Interviewer: The target is pyridoxamine 5'-phosphate oxidase: MREKWVMVVKLPKMKRDEVKKLLRDQFLCRIAFKGAEYPYIAPFQYVYREGRLYFHFTDYGRKMKLLENDNRVCVEIEEFHPDLREYNFVSLRGALTVVDDPQERAAAIRQMAEDGRTKLSPNFLAAHGLKREEGWASFTPEKPLVIVKLEPWEELGIKSP

The starting minibinder is: SAEERREAERKIDFGQRLAEQKRRDGELTDEQADDILDHLAYLRGDPEITPAAVTMFLWHHLL

Predicted starting complex, target first:
């Protein structure tokens, strides 16, 4: 009797290597922040490097204030066919910290610029406050760019059957 | 398209009002607000600007 009422929903889990591949191949995520009143979610370009995710933040505004209050976040990264016949969804829980090491910061900036140049439309330059004629060449460590990282995390990757 | 252009310009107008409000409220320094407003003016002059590009700028800098 009891076994007839228990539904076992077996969602396929992504293997660790499949999660790593998704992280390498994608460039856009959503970060969910702990809000004071409501949760807050916003899109970000990210780079995956040496087991960490890196993001560009402004040094002002709502997202920075939310991090100063509570730096615990959930990051979601996905790929899917528009009709959902195939999909991969990854959820990462962890804490965001500002990158203070100059070499780590510079490496993240350079990779973000290279990914932007090779993977993204020139229209996306606007997200980082870059002009079309300047391009990603102006996204450099000499600028006062705030770089934030996520590592470690708890991960859950699910995929279509 | 002309419709996409008008939508982009409406989003730029919203961004300008929001940046001025945040300057008045002390959430942005004068320098930060000036930089944002200068970039919004730049975007308005870009004949290839899209609503999506303006939206991402707003999310990153003002929202």
């Amino acid at each position: 009797m009891r076994e007839k009422w228990v539904m076992v929903v077996k969602l396929p889990k992504m293997k660790r290597d499949e999660v790593k591949k998704l992280l390498r191949d994608q460039f856009l995520c959503r970060i969910a922040f702990k809000g004071a009143e409501y949760p807050y979610i916003a899109p970000f370009q990210y780079v995956y490097r040496e087991g960490r995710l890196y993001f560009h933040f402004t040094d002002y505004g709502r997202k920075m204030k939310l991090l100063e209050n509570d730096n615990r976040v959930c990051v979601e990264i996905e790929e899917f066919h528009p009709d959902l016949r195939e999909y991969n969804f990854v959820s990462l829980r962890g804490a965001l910290t500002v990158v203070d090491d100059p070499q780590e910061r510079a490496a993240a900036i350079r990779q973000m610029a290279e990914d932007g140049r090779t993977k993204l439309s020139p229209n996306f330059l606007a997200a980082h406050g870059l002009k079309r004629e300047e391009g990603w060449a102006s996204f450099t460590p000499e600028k006062p760019l705030v770089i934030v990282k996520l590592e470690p995390w708890e991960e859950l990757g699910i995929k279509s059957p | 398209s002309a419709e996409e252009r008008r939508e982009a310009e409406r989003k730029i107008d919203f961004g300008q009002r929001l940046a001025e409000q945040k300057r008045r409220d002390g959430e942005l320094t004068d320098e930060q607000a000036d930089d944002i407003l200068d970039h919004l003016a730049y975007l308005r002059g870009d004949p290839e600007i899209t609503p999506a590009a303006v939206t991402m700028f707003l999310w990153h800098h003002l929202l």

Designer: Every structure and outcome here is a computed prediction, with nothing measured in a lab.

Interviewer: The first variant puts tyrosine in place of the binder's Trp59, which touches target Tyr40, Ala42 and Pro43, and phenylalanine in place of His61, which contacts target Thr58, Tyr60 and Ala127. Does binding strengthen or weaken?

Designer: It is predicted to strengthen, making this the parent for further substitutions. Tyr59 gives up target Tyr40, while Phe61 adds target His128 and Gly129. That packing may help, but neither substitution is isolated.

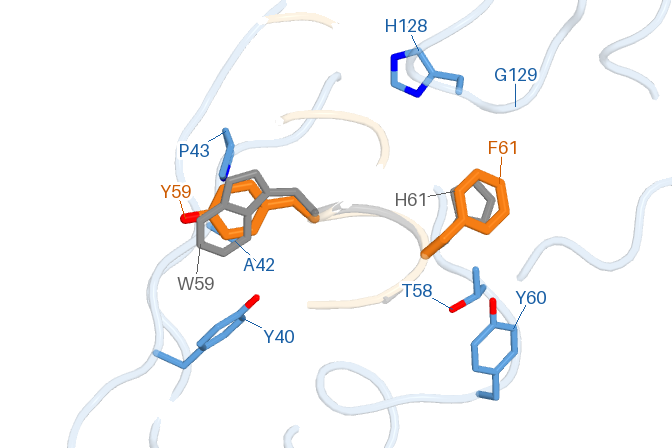
Tyrosine in place of Trp59 and phenylalanine in place of His61, with old side chains gray, new ones orange, and target residues, including Pro43 and His128, blue. These views use one predicted model apiece and draw its polar contacts as dashes; the discussion ignores those that don't recur across predictions.

Interviewer: Next come proline in place of Leu28, phenylalanine in place of Leu43 and valine in place of Tyr59, which touch target Tyr60, Ala126 and Ala42/Pro43, respectively. True or false: binding suffers.

Designer: True, predicted binding falls. Pro28 and Phe43 keep their partners, but Val59 loses both, probably lacking the ring's reach.

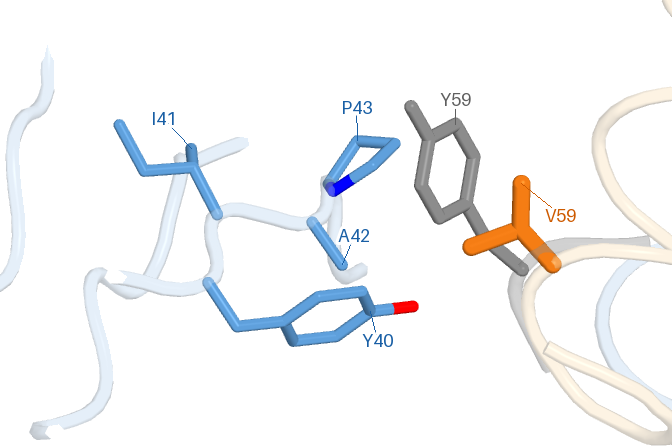
Valine in place of Tyr59, near target Ala42 and Pro43.

Interviewer: Take glutamine in place of Ile49, lysine in place of Ala53 and isoleucine in place of Phe57. Ile49 grazes the target; the others touch its Asn123 and Gly129. Is this harmful?

Designer: Yes, it is predicted to be very harmful. No reliable bound arrangement emerges, so contacts cannot explain why.

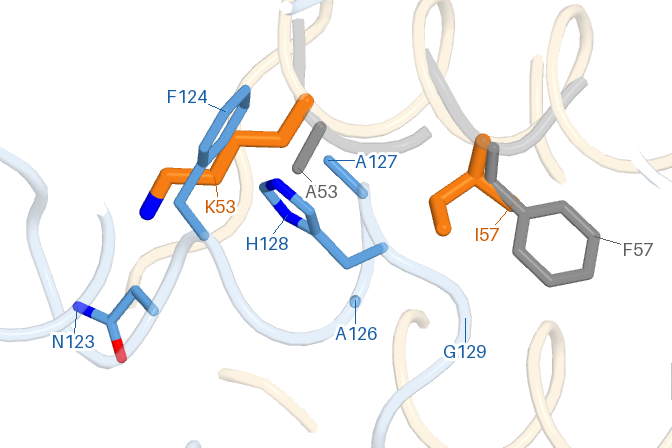
Isoleucine in place of Phe57 and lysine in place of Ala53, near target Asn123 and Gly129.

Interviewer: Glu48 forms a salt bridge with target Arg132. Does tyrosine in place of Glu48, with leucine in place of Tyr59 against target Ala42 and Pro43, weaken or strengthen the grip?

Designer: It weakens the modelled grip. Tyr48 touches Arg132 without pairing charges, and Leu59 loses Ala42. Either loss could matter.

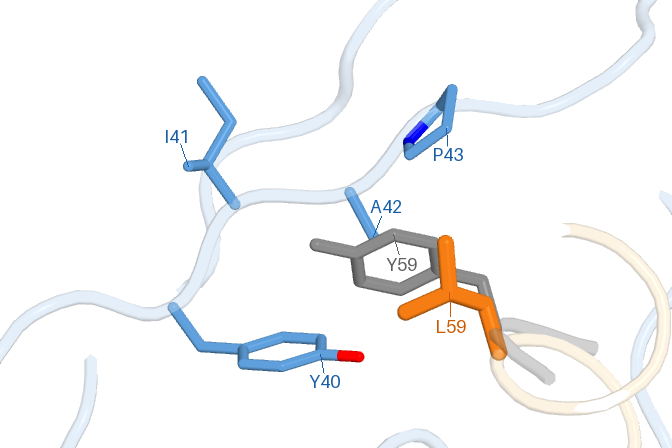
Leucine in place of Tyr59, near target Ala42 and Pro43.

Interviewer: Tyr42 touches target Lys131 and hydrogen-bonds to its Arg132 backbone and Glu133. Does glutamate in place of Tyr42, again with leucine in place of Tyr59, gain or lose affinity?

Designer: It loses much predicted affinity. Leu59 again misses target Ala42, and Glu42 trades the hydrogen bonds for a salt bridge to Lys131, apparently poor compensation.

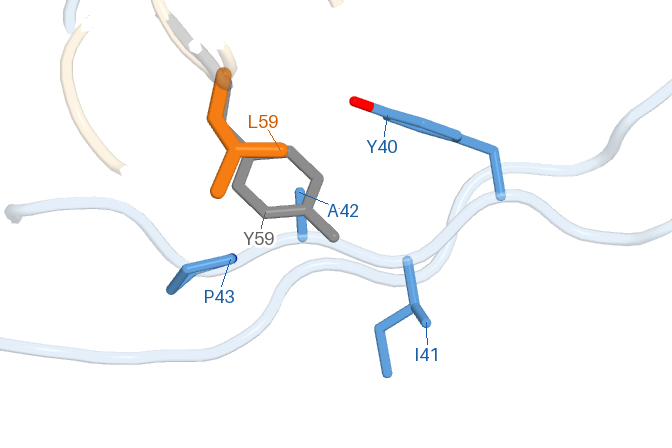
Leucine in place of Tyr59, beside target Tyr40 through Pro43.

Interviewer: His39 hydrogen-bonds to target Gly129, and Met56 rests against target Leu28, Pro43, Phe124 and Ala127. Do threonine in place of His39 and valine in place of Met56 strengthen or weaken binding?

Designer: They are predicted to weaken it. Thr39 loses the hydrogen bond, and Val56 keeps only Phe124 and Ala127. Both may be too short.

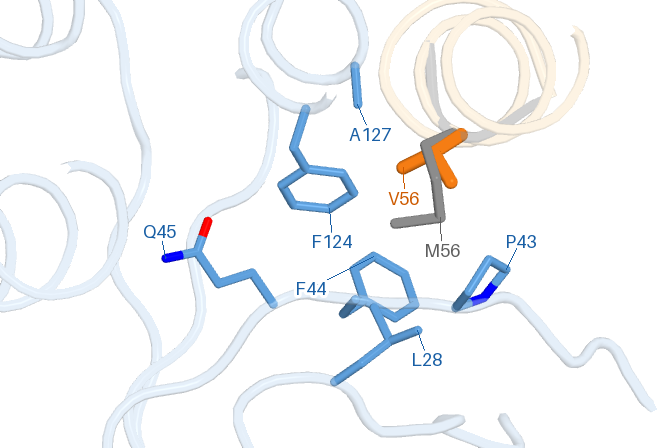
Valine in place of Met56, near target Pro43 and Phe124.

Interviewer: Consider methionine in place of Tyr42, along target Lys131 to Glu133, and glycine in place of Leu43, against target Ala126. True or false: this binds less well.

Designer: True, as modelled. Met42 keeps only Lys131, and Gly43 makes no lasting contact. Losing tyrosine's hydrogen bonds may hurt, and glycine may loosen the helix.

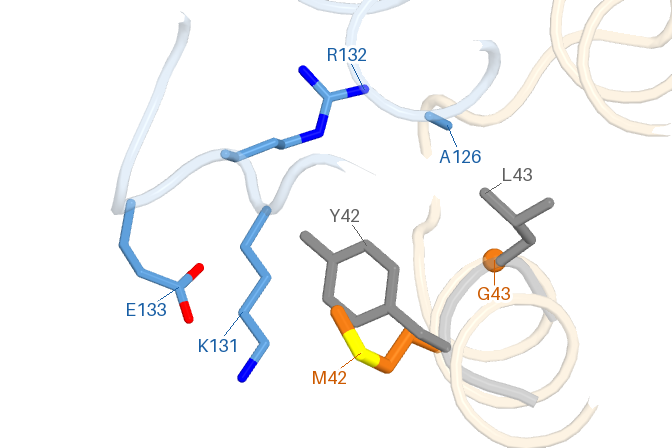
Methionine in place of Tyr42 and glycine in place of Leu43, near target Ala126 and Lys131.

Interviewer: What about phenylalanine in place of His39, at target Gly129, and lysine in place of His60, which lies against target His56, Phe57 and Thr58? Is that harmful?

Designer: No, it is predicted to help, and becomes the parent. Phe39 covers target Ala126 and Gly129 through Lys131. Lys60 hydrogen-bonds to target His56, His128 and the Ala127 backbone. Broader packing and a flexible hydrogen-bond donor may both contribute.

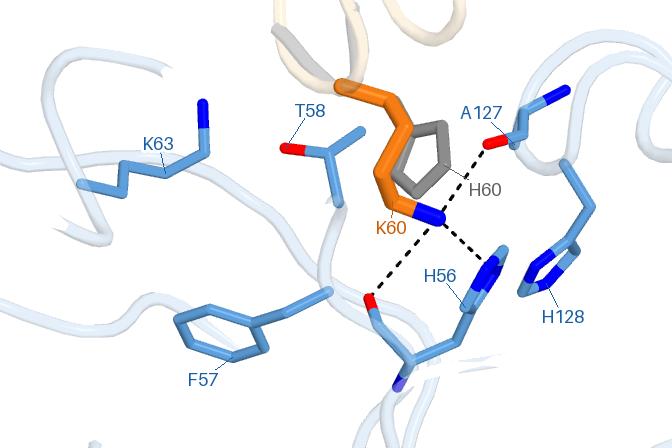
Lysine in place of His60, near target His56 and His128.

Interviewer: Do alanine in place of Glu4, arginine in place of Glu20 and alanine in place of Asp35, all without steady target contacts, change the grip?

Designer: The predicted grip is essentially unchanged, so the parent stays. The new residues don't engage the target either, which probably explains it.

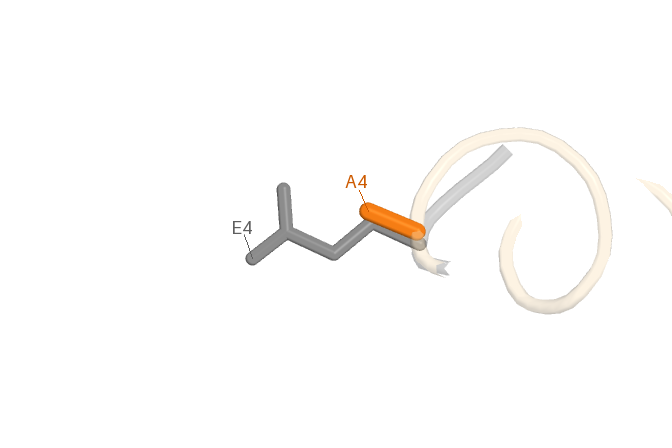
Alanine in place of Glu4, with no target residue nearby.

Interviewer: Met56 touches target Pro43, Phe124 and Ala127; binder Phe57 touches target Ala126 and Gly129. Do leucine in place of Met56 and proline in place of Phe57 gain or lose affinity?

Designer: Predicted affinity drops sharply, leaving no dependable pose. Proline plausibly disrupts the third helix, though its effect isn't isolated.

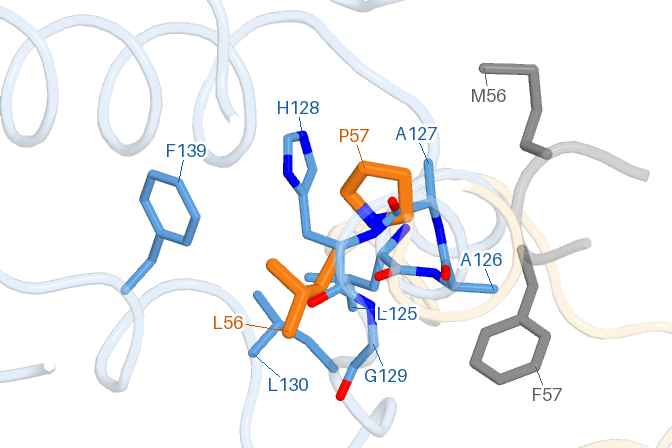
Leucine in place of Met56 and proline in place of Phe57, laid onto the parent's pose near target Ala126 and Gly129.

Interviewer: Phe39 spans target Ala126 and Gly129 through Lys131; Phe61 meets target Thr58, His128 and Gly129. Do isoleucine in place of Phe39 and tyrosine in place of Phe61 strengthen or weaken binding?

Designer: They are predicted to weaken it. Ile39 keeps only Gly129, while Tyr61 loses Gly129 but hydrogen-bonds to the His128 backbone. Lost packing may outweigh that bond.

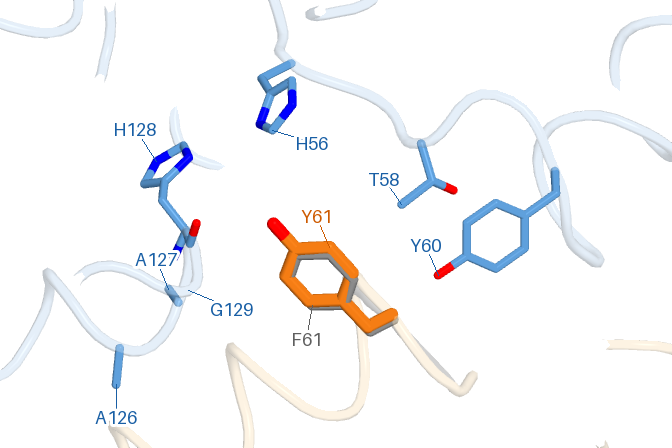
Tyrosine in place of Phe61, near target Thr58 and His128.

Interviewer: Take phenylalanine in place of Leu28, against target Tyr60, and isoleucine in place of Lys60, bonded to target His56, Ala127 and His128. True or false: binding declines.

Designer: True, in the prediction. Phe28 keeps its partner, but Ile60 only brushes the target. Its side chain cannot hydrogen-bond, a likely cause.

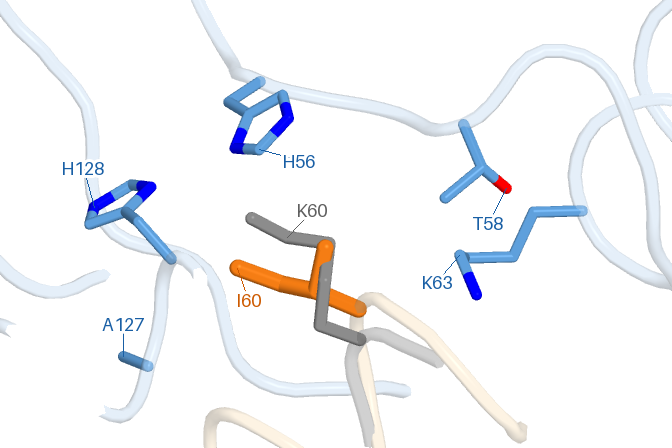
Isoleucine in place of Lys60, near target His56 and His128.

Interviewer: Is glutamine in place of Lys60, at that same polar site, harmful alongside histidine in place of Phe61, against target Thr58, His128 and Gly129?

Designer: Yes, harm is predicted. Gln60 makes backbone hydrogen bonds but misses His128, and His61 keeps only Thr58. Releasing His128 may be the cost.

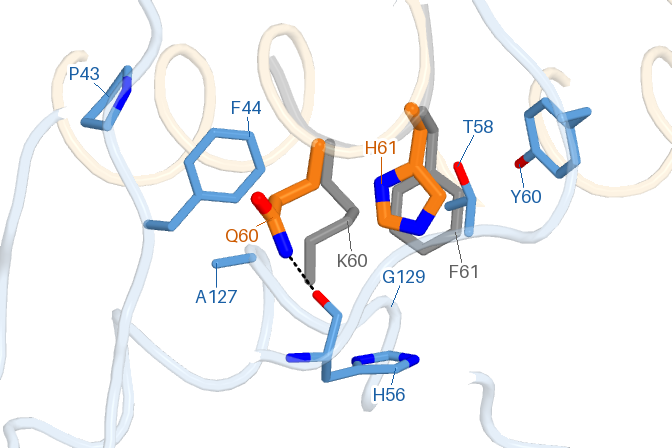
Glutamine in place of Lys60 and histidine in place of Phe61, near target His56 and Thr58.

Interviewer: Leu43 now skims target Ala126, while binder Phe57 touches target Ala126 and Gly129. Do lysine in place of Leu43 and leucine in place of Phe57 loosen or tighten the grip?

Designer: They greatly loosen the predicted grip. Lys43 reaches Ala126, but Leu57 merely grazes target Ala127. Met56 and Lys60 also lose contacts, suggesting the ring helps seat their helix.

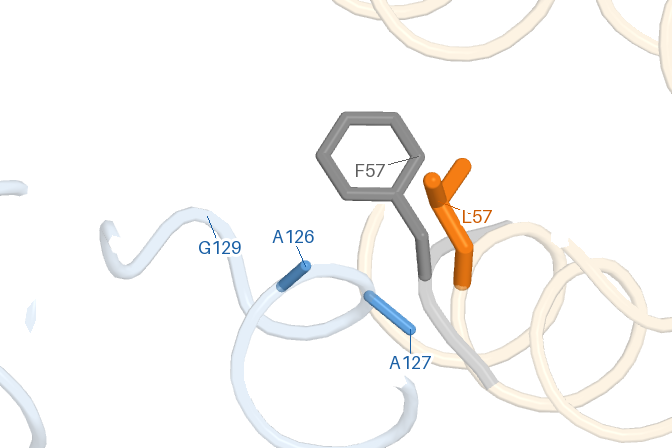
Leucine in place of Phe57, near target Ala126, Ala127 and Gly129.

Interviewer: Consider isoleucine in place of Phe39 and methionine in place of Leu43, both by target Ala126, plus leucine in place of Met56, against target Pro43, Phe124 and Ala127. Is affinity gained or lost?

Designer: Predicted affinity is lost. Met43 touches Ala126, but Ile39 covers less, Leu56 trades Ala127 for target Leu28, and Lys60 loses bonds to the target's backbone. The branched replacements may fit less well.

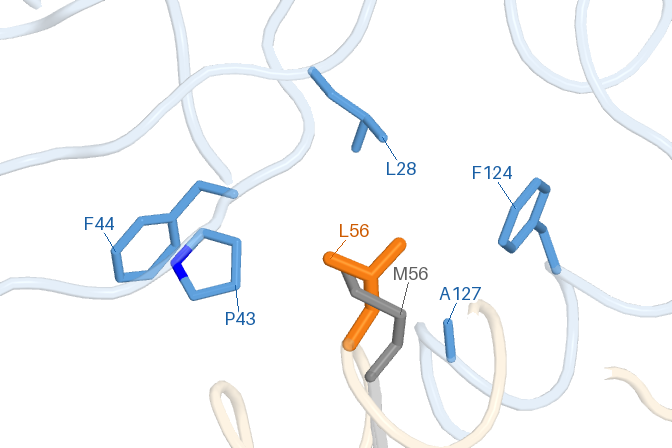
Leucine in place of Met56, near target Leu28, Pro43 and Phe124.

Interviewer: Next are valine in place of Met56, tryptophan in place of Phe57 and tryptophan in place of Lys60, whose target partners include Pro43, Gly129 and His128, respectively. Stronger or weaker?

Designer: Predicted weaker. Val56 loses Pro43, and Trp57 shifts to target Ala127. Trp60 packs widely but lacks lysine's hydrogen bonds, so bulk apparently doesn't compensate.

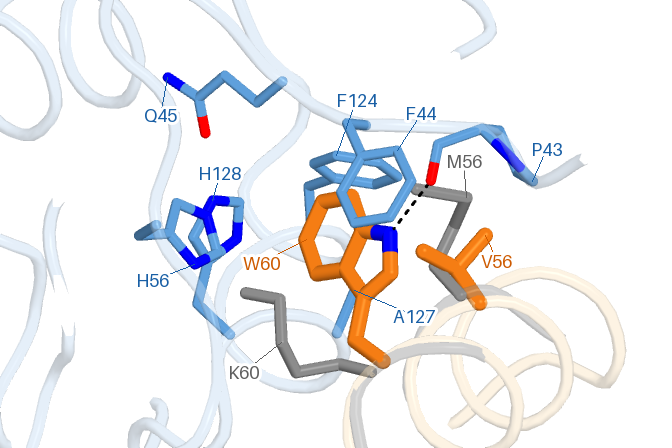
Tryptophan in place of Lys60 and valine in place of Met56, near target Pro43 and His56.

Interviewer: Take leucine in place of Phe39, on target Ala126 and Gly129 through Lys131, and valine in place of Ala53, on target Asn123. True or false: binding worsens.

Designer: True, as computed. Val53 adds target Phe124, but Leu39 keeps only Gly129 and Lys131, and binder Phe57 loses its packing. Reduced aromatic contact may be responsible.

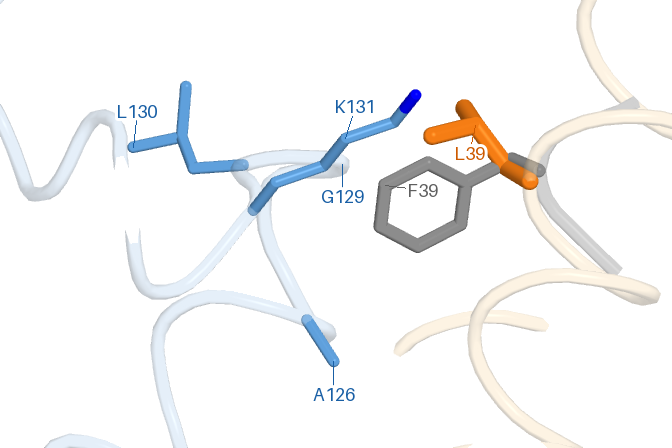
Leucine in place of Phe39, near target Gly129 and Lys131.

Interviewer: Consider leucine in place of Phe57, phenylalanine in place of Lys60 and serine in place of Phe61, which together contact target Ala126 through Gly129. Is this harmful?

Designer: Yes, it is predicted to be. Leu57 keeps only Ala126, Phe60 packs without lysine's side-chain bonds, and Ser61 retains just a backbone bond to target Tyr60. Each could contribute.

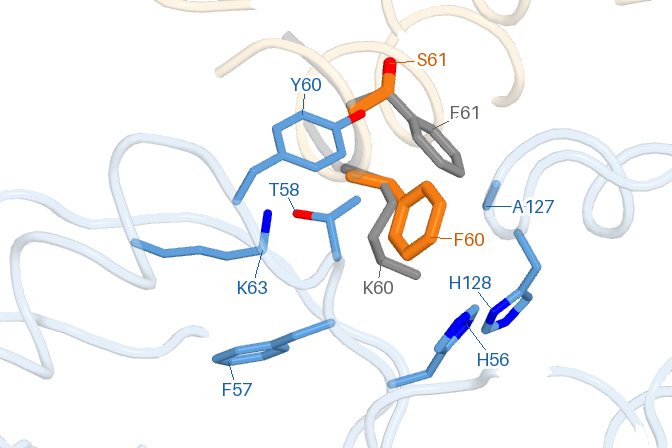
Phenylalanine in place of Lys60 and serine in place of Phe61, near target Thr58 and His128.

Interviewer: Do arginine in place of Glu20, alanine in place of Asp35 and glycine in place of Ala52, all lacking steady target contacts, weaken or strengthen the grip?

Designer: They strengthen the predicted grip and are kept. None engages the target, though Met56 regains target Leu28 and Lys60 loses bonds to the target's backbone. The first two appeared in a neutral variant, which points toward Gly52, but the contacts don't explain the gain.

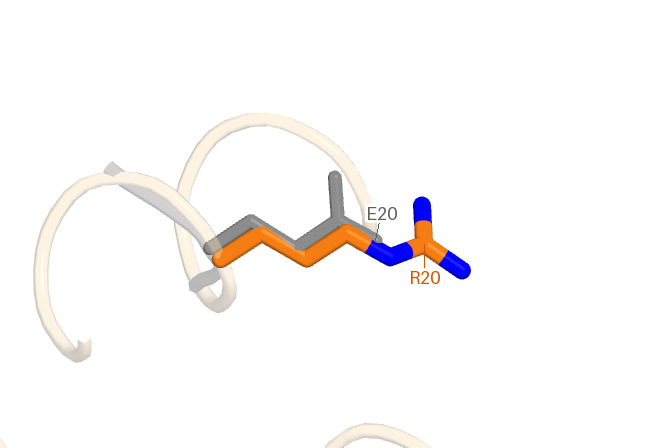
Arginine in place of Glu20, with no target residue nearby.

Interviewer: Which design is best overall?

Designer: That last variant, predicted to bind far better than the start: SAEERREAERKIDFGQRLARQKRRDGELTDEQADAILDFLAYLRGDPEITPGAVTMFLYKFLL

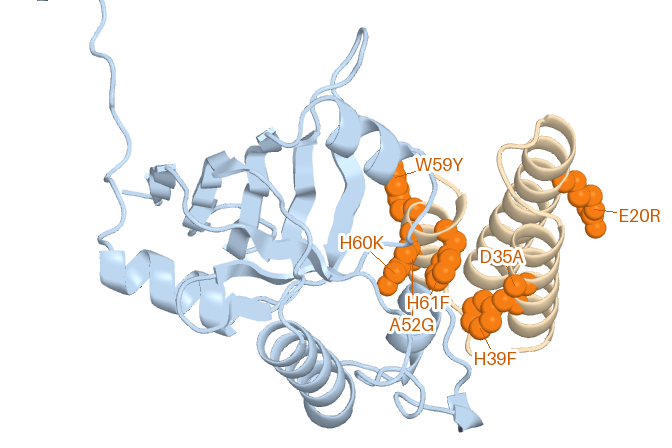
The final complex, with the target pale blue, the binder pale orange and substituted side chains as orange spheres.

Interviewer: What does this target want from a binder?

Designer: The predictions favor phenylalanines at binder positions 39, 57 and 61 around target Gly129, where the absent side chain probably lets rings lie close. They favor Met56 and Tyr59 against the nonpolar patch around target Pro43, Tyr42 bonding to the target's Arg132 backbone, and Lys60 bonding to target His56 and His128. Binder Leu28 and Gln32 also rest against target Tyr60, and Asp46 pairs with target Arg132.

They disfavor trading those rings for aliphatic side chains, branching at 56, nonpolar residues at 60 and proline in the third helix. Variants replacing Phe57 include most of the largest predicted losses. Since the substitutions come in groups, each preference remains an inference.